Binder substitutions against pyrrolidone-carboxylate peptidase 1

The starting design is a 64-residue minibinder with three helices, modeled against pyrrolidone-carboxylate peptidase 1. Every structure and every change in binding described here is a computational prediction, not an experimental observation.

Target sequence: MKTVLITAFEPFDGEAINPSWESVRQLQNQQLSGAHIETRQLPCVFNTSLTCLYAAIDEIQPELVIAVGQAGGRPDITVERIAININDARIPDNQGNQPIDTPIVATGPAAYFSTLPIKAIVSGLQTAGVPASISQSAGTYICNHVMYGLLHHLALTYPKVRGGLVRGGFIHIPYLPEQAVKHPGTPSMALETITMALKIAINQALENSGDIAISGGMTH

Starting binder sequence: SDEEYMSPEEEKEVLRALERANGDDDDDDDDGDDDAFAALFAANGGRNVVTAQELRELLRALQQ

The predicted pose of the binder on its target:
């Protein structure tokens, strides 16, 4: 049976919850498209988040890894296309680290593209009535840090270990309504809608596992 | 080695271009940006790794 690892984050920056964990934890031990779902909550801490992620990957041996994070202010579920090899933190993390203009991996490549079928995921979400789009920037904080480190780890480790490509990427989700109340004018998405969206994203990623056509999109 | 190094200033220039490509402005150029990403992915043999030189080429394409 295939195993999918979905990760989320702990609350940070004074928030009482993180919508990524509130939604991802709903998926624990479910089966989707014949795959078993494992969930993990990562600390919002530079470097430690990756140590925890790598340990979870080694424990679980997943065929697919999707990291999920909060993007307050975005109205859509956004599927990240690219992660850049830079930390440039505007605020401290949960342990007070604030790396500025440092590489995530000192000798690593400049960037990684997601290996998720990002266009198929967005299309599946839109067809289901969920606002969704492709994002060209995951930022320079914990979310980009985790996406880059994930893709770097998979590129170096998993094709040889499992005899095939282990795919991964990052999905950003909006605030929950109860968070948006404290940020007037900010868009939000109901927990049930986000949870449904994550299931669709997993199903699309599993159904397109042989599809390597992450080519340029159709114009219009 | 020196060609693979990307200074913080270059990286920030790339980040600004990527943020513009996210399309806070409601303009028609966002579809052209998908073509730039696709062209880069095809040019590097379909691998998801992006070198500093390839990232500079992406930056140039996004700034057109």
């Amino acid at each position: 049976m295939k195993t999918v690892l979905i990760t989320a984050f702990e609350p940070f920056d004074g928030e009482a919850i993180n919508p990524s964990w509130e939604s991802v934890r709903q998926l624990q031990n479910q089966q989707l498209s014949g795959a078993h779902i494992e969930t993990r909550q990562l600390p919002c801490v530079f470097n430690t988040s990756l140590t925890c992620l790598y340990a979870a990957i080694d424990e679980i041996q997943p065929e697919l890894v999707i990291a999920v994070g909060q993007a307050g202010g975005r109205p859509d579920i956004t599927v990240e296309r690219i992660a850049i090899n830079i930390n440039d933190a505007r605020i401290p993390d949960n342990q007070g680290n604030q790396p500025i203009d440092t590489p995530i991996v000192a000798t690593g490549p400049a960037a990684y593209f997601s290996t998720l079928p990002i266009k198929a995921i967005v299309s599946g979400l839109q067809t289901a009535g969920v606002p969704a789009s492709i994002s060209q920037s995951a930022g320079t904080y914990i979310c980009n840090h985790v996406m880059y480190g994930l893709l770097h780890h998979l590129a170096l480790t998993y094709p040889k270990v499992r005899g095939g490509l282990v795919r991964g990427g990052f999905i950003h989700i909006p605030y929950l309504p109860e968070q948006a109340v404290k940020h007037p004018g900010t868009p939000s998405m109901a927990l049930e809608t986000i949870t449904m969206a994550l299931k669709i994203a997993i199903n699309q990623a599993l159904e397109n596992s042989g599809d390597i056509a992450i080519s340029g999109g159709m114009t219009h | 080695s020196d060609e693979e190094y990307m200074s913080p200033e270059e990286e920030k220039e790339v980040l600004r271009a990527l943020e513009r490509a996210n399309g806070d402005d409601d303009d028609d150029d966002d579809d052209g940006d998908d073509d730039a990403f696709a062209a880069l992915f095809a040019a590097n043999g379909g691998r998801n790794v992006v070198t500093a030189q390839e990232l500079r080429e992406l930056l140039r394409a996004l700034q057109q």

The binder's first helix lays E11, L15 and L18 across a patch formed by target I82, I84, I86 and T140. At one end, binder K12 makes a salt bridge with target D101, and at the other, binder N22 hydrogen bonds to target S135 and Q136. From the second helix, F37, L40 and F41 gather around target F113, while binder D34 pairs with target R81 and K119. In the loop that follows, binder N48 and V50 make backbone hydrogen bonds with target A110, A111 and F113. L55, in the third helix, rests on target I84, A110 and A111.

All substitutions are in the binder. Each mutant is built on and compared with the baseline, meaning the best design so far.

1. In silico, the affinity of the D31G+A38L mutant is on par with the baseline. Both positions lie in the second helix. Glycine gives up the hydrogen bond from D31 to target H220, and where alanine rested on target G216, leucine only grazes target K119. The lost contacts may be worth little, or the changes may offset each other. The starting design remains the baseline.

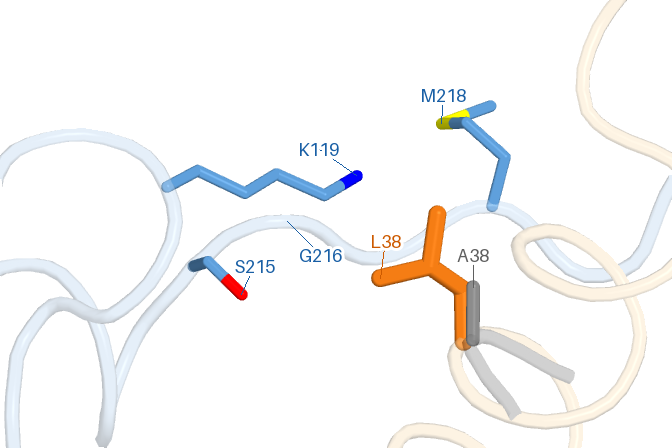
A38L near target K119, S215, G216 and M218, with the old side chain in gray, the new one in orange and target residues in blue. These views use one predicted model apiece and draw its polar contacts as dashes; some don't hold up in repeat predictions, and the text doesn't count them.

2. With D33T+D34E in place, the binder's hold on the target is predicted to tighten. D33 has no lasting target contact, whereas threonine at this second-helix position packs against target Q136. E34 keeps the salt bridges to target R81 and K119 with a longer side chain. Elsewhere, binder L18 loses touch with target I82. The new packing is a plausible source of the gain, but neither substitution is tested alone. This mutant becomes the baseline.

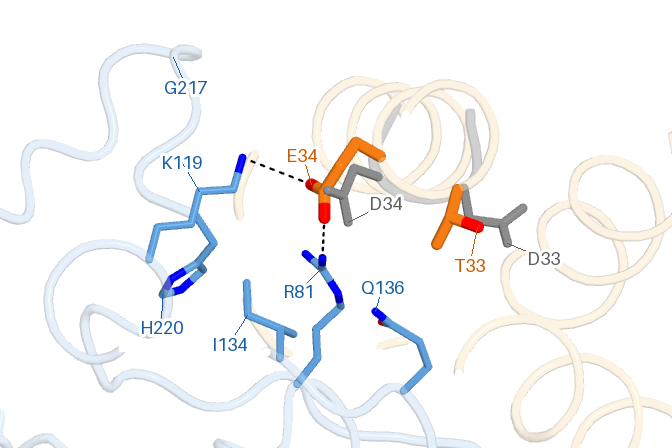
D33T and D34E with target R81, K119, I134, Q136, G217 and H220.

3. E11Y+G32A probably improves binding, according to the model. In the first helix, E11 touches only target I86, but tyrosine spreads over target I84, N85, I86 and A110. An aromatic ring should suit this largely nonpolar patch better than a carboxylate does. A32 makes no steady contact, though alanine may stabilize the second helix relative to glycine, so the credit cannot be divided. Binder L18 regains target I82, while L15 and L18 leave target I84 and binder E19 loses a hydrogen bond to target S137. Both substitutions are carried forward.

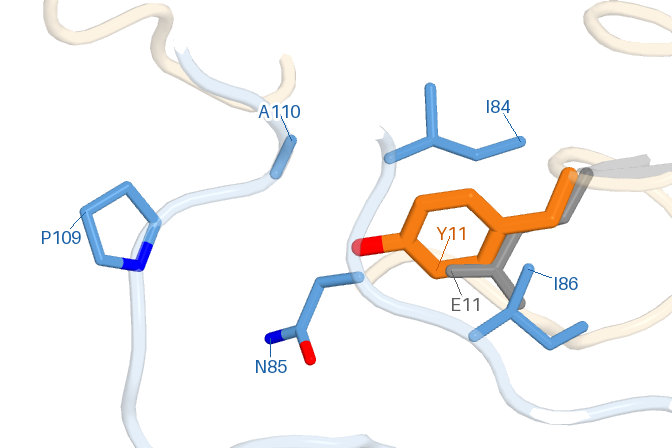
E11Y with target I84, N85, I86, P109 and A110.

4. Modeling suggests that with D25R+D28E+V50I the binder retains its affinity. Positions 25 and 28, in the first connecting loop and the second helix, stay clear of the target before and after. I50 preserves valine's backbone hydrogen bonds and its packing on target A111 and F113, and also reaches target I82 and Y112. The site evidently has room for another methylene group, but the added contact brings no clear benefit here. The baseline is unchanged.

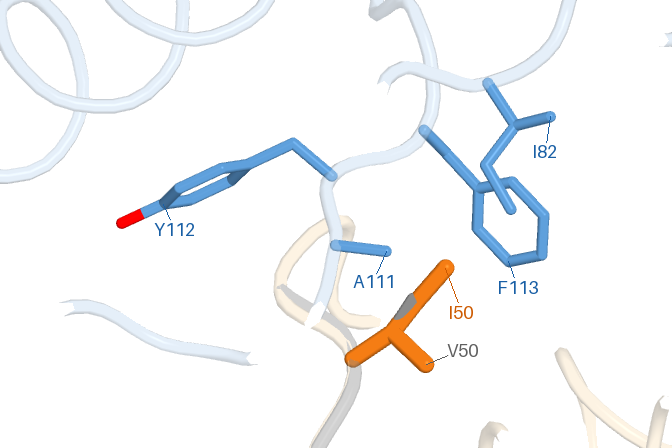
V50I with target I82, A111, Y112 and F113.

5. The next change is D25R+E54G, and the predicted hold on the target is neither tighter nor looser. R25 just brushes target S133, where aspartate made no steady contact. Position 54, in the third helix, does not engage the target as either glutamate or glycine. With so little altered at the interface, a level result is unsurprising, and the baseline stays.

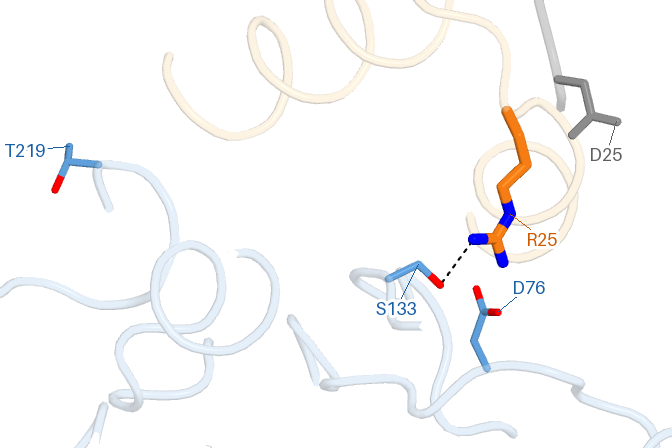
D25R with target D76, S133 and T219.

6. The computed affinity of the L18I+D27M mutant declines relative to the baseline. Position 27 touches nothing on the target either way. In the first helix, L18 packs on target I82 and Q136, but isoleucine keeps only Q136. Neighboring contacts shift too: binder L15 trades target T140 for I84, A21 leaves target Q136, and N22 loses its hydrogen bond to target S135. Binder Y11 gains a hydrogen bond to the target A110 backbone and F37 reaches target I82, apparently without making up the loss. Branching closer to the backbone may seat the helix differently. The mutant is set aside.

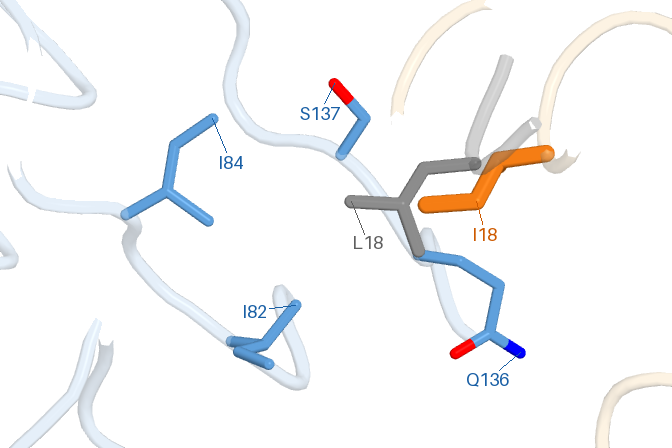
L18I with target I82, I84, Q136 and S137.

7. Given D31A+T33V+E34D, the binder's grip is expected to hold steady. Position 31 now has no lasting contact as either residue. Valine, similar in shape to threonine, still packs on target Q136, suggesting that the hydroxyl at 33 is dispensable. The shorter D34 keeps the salt bridge to target R81 but drops the one to K119, while binder F37 picks up target I82. These exchanges appear minor or balanced, and the baseline keeps T33 and E34.

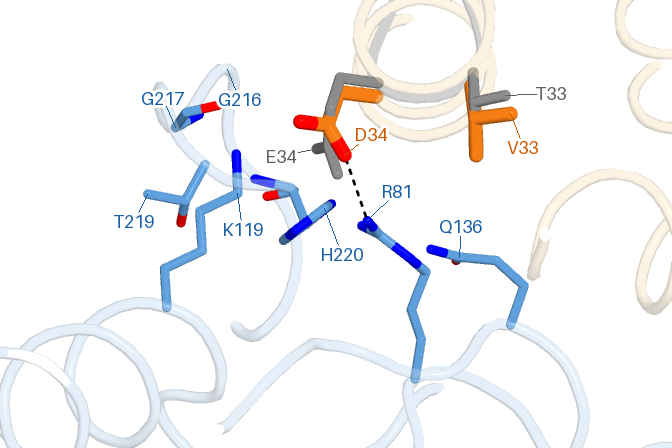
T33V and E34D with target R81, K119, Q136, G216, G217, T219 and H220.

8. D25R+V50I probably makes no difference to modeled binding. R25 finds no steady partner, and I50 again adds target I82 and Y112 to valine's contacts. This is mutant 4 without D28E, so that substitution does not seem to have been masking a gain. The baseline stands.

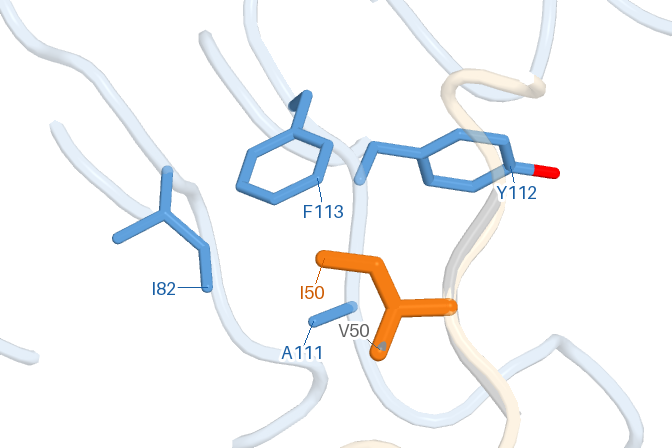
V50I beside target I82, A111, Y112 and F113.

9. With D28E+V50I, the model suggests that the binder keeps the affinity it had. E28 is as detached from the target as D28, and it preserves the charge. I50 makes the same broader contact as before, and binder F41 gains packing on target I214. A longer tally of contacts need not mean a better prediction, and neither substitution is adopted.

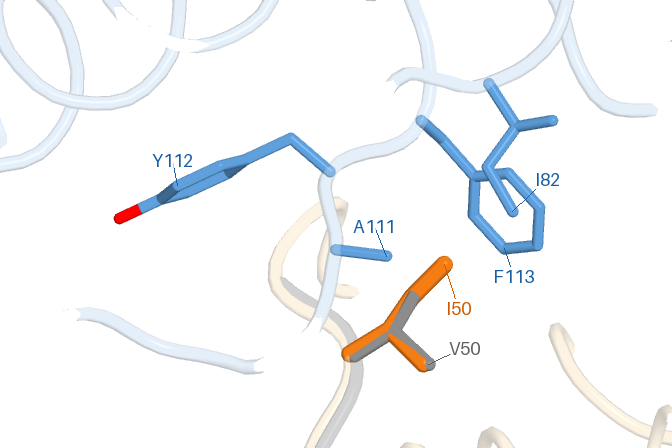
V50I and the surrounding target residues I82, A111, Y112 and F113.

10. For D31A+V50I, the computed effect on the binder's hold is neutral. I50 once more reaches target I82 and Y112, and binder F41 touches target I214. A31, like the aspartate it replaces, has no lasting contact. Together with mutants 1 and 7, this suggests that the acid at 31 is not needed. The baseline does not move.

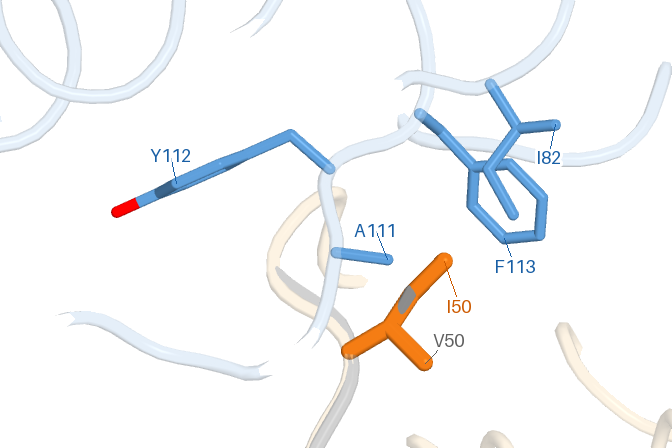
V50I shown against target I82, A111, Y112 and F113.

11. In silico, the D27R+L40I mutant matches the baseline in affinity. Reversing the charge at 27 creates no target contact, and I40 packs on target F113 just as leucine does. This second-helix position seems to accept either shape of aliphatic side chain. The baseline is retained.

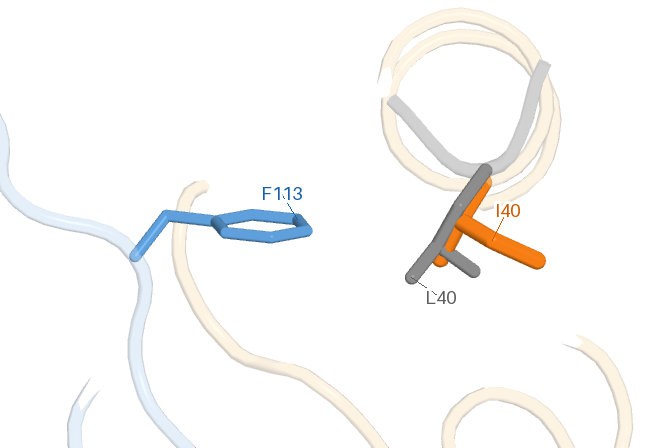
L40I with target F113.

12. Once Y11R+V14K+D27S is introduced, the binder's hold is predicted to loosen greatly. R11 hydrogen bonds to the backbone of target N85 and still packs on N85 and I86, but it loses tyrosine's contacts with target I84 and A110. K14 gives up valine's light touch on target I84, and position 27 remains out of contact. Binder L55 also leaves target A111, while K12 gains packing on target D101. Placing positive charges beside a nonpolar patch is a likely cause, although the shares of R11 and K14 are unknown. The mutant is discarded.

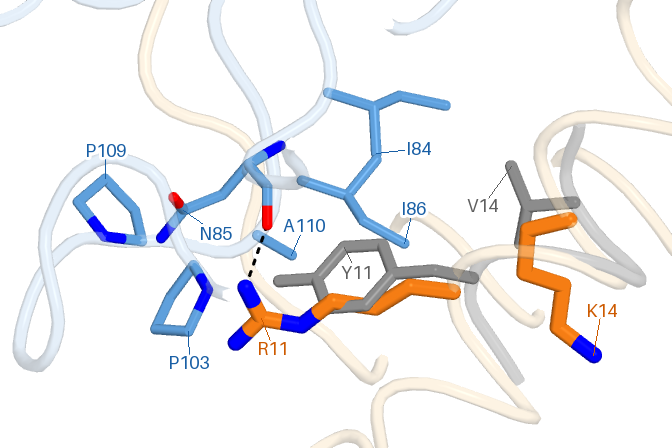
Y11R and V14K with target I84, N85, I86, P103, P109 and A110.

13. D25P+D30E probably leaves binding as it is in the model. Neither the loop position 25 nor the second-helix position 30 contacts the target steadily, before or after. The loop appears to tolerate even proline's restricted backbone, and the baseline stays the same.

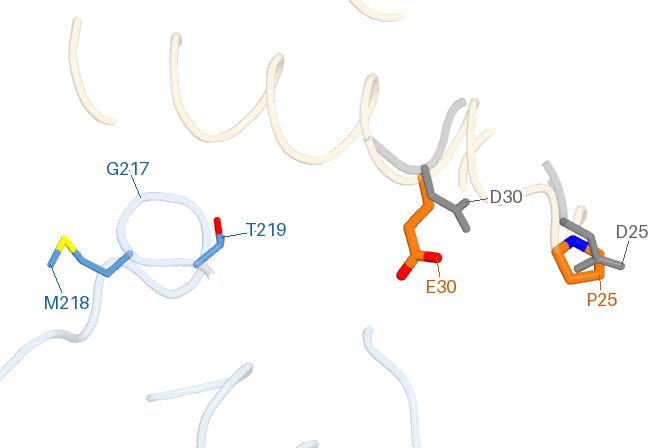
D25P and D30E with target G217, M218 and T219.

14. Modeling indicates that with L18V+D27N the binder loses affinity. N27 makes no contact, and V18 keeps target Q136 but not I82. The surrounding gains and losses repeat those of mutant 6, including the broken hydrogen bond from binder N22 to target S135. Since position 27 tolerates arginine in mutant 11, position 18 is the likelier cause. Both valine and isoleucine branch at the beta carbon, and leucine's more distant branch seems better placed to reach target I82. The baseline keeps L18.

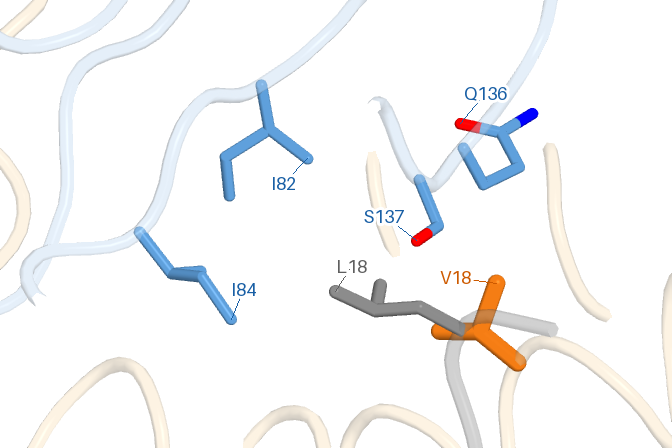
L18V with target I82, I84, Q136 and S137.

15. The change is M6F+F37Y, and the predicted hold is far looser. M6, in the loop before the first helix, lightly touches target A110, while F6 has no steady contact. Y37 keeps phenylalanine's packing on target R81, F113 and Q136 and adds a hydrogen bond to Q136. These contacts do not explain so large a drop. Burying a hydroxyl may be costly, but M6F could also be responsible. Neither is carried forward.

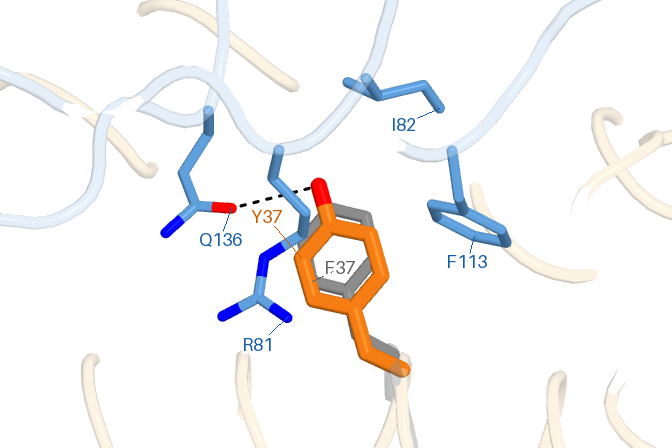
F37Y with target R81, I82, F113 and Q136.

16. In silico, the affinity of the G23R+D25R+V50I mutant improves over the baseline. Position 23, at the end of the first helix, has no steady target contact as glycine or arginine. R25, however, now hydrogen bonds to the backbone of target I134, and I50 makes its familiar contacts with target I82 and Y112. Only G23R separates this from the neutral mutant 8, so it seems to tip the balance in this combination. It may act indirectly, by firming up the helix end and positioning R25. All three substitutions are kept.

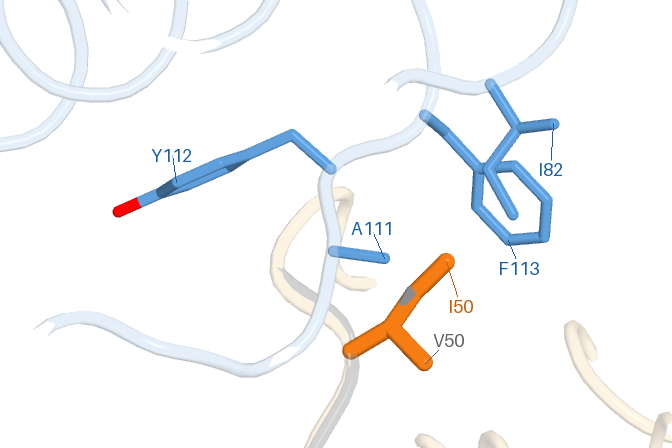
V50I among target I82, A111, Y112 and F113.

Mutant 16 is the best design overall, carrying E11Y+G23R+D25R+G32A+D33T+D34E+V50I. Its interface is modeled with confidence, and it is predicted to bind far better than the starting design.

Final binder sequence: SDEEYMSPEEYKEVLRALERANRDRDDDDDDATEDAFAALFAANGGRNVITAQELRELLRALQQ

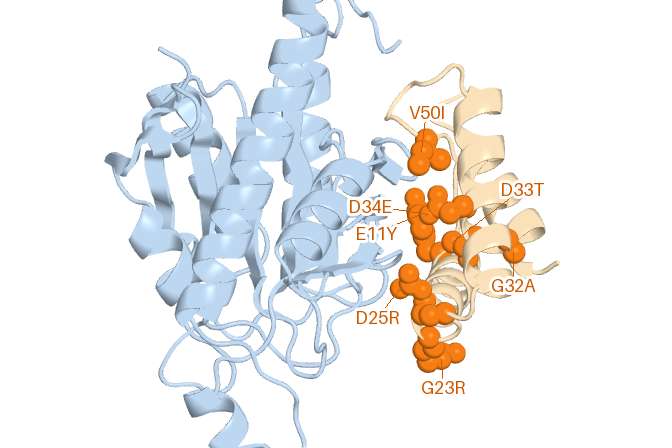
The whole final complex, with the target in pale blue, the binder in pale orange and side chains that differ from the start as orange spheres.

Against this target, the predictions favor nonpolar packing bordered by polar contacts. In the binder's first helix, that means tyrosine at 11 over target I84, I86 and A110, and leucine at 18 reaching target I82. In the second, they favor threonine or valine at 33 against target Q136, an acid at 34 facing target R81, and phenylalanine at 37 with leucine or isoleucine at 40 around target F113. Position 50 takes valine or isoleucine, with its backbone paired to target A110 and A111. Arginine at 25 is favored in the company of R23 and I50. Binder K12, L15, N22, F41, N48, V49 and L55 also support the modeled interface, though none is varied here.

The predictions argue against beta-branched residues at 18, positive charges at 11 and 14 together, and the pairing of F6 with Y37. Binder positions 27, 28, 30, 31 and 54 make no steady contact in the final design and appear to offer little to gain.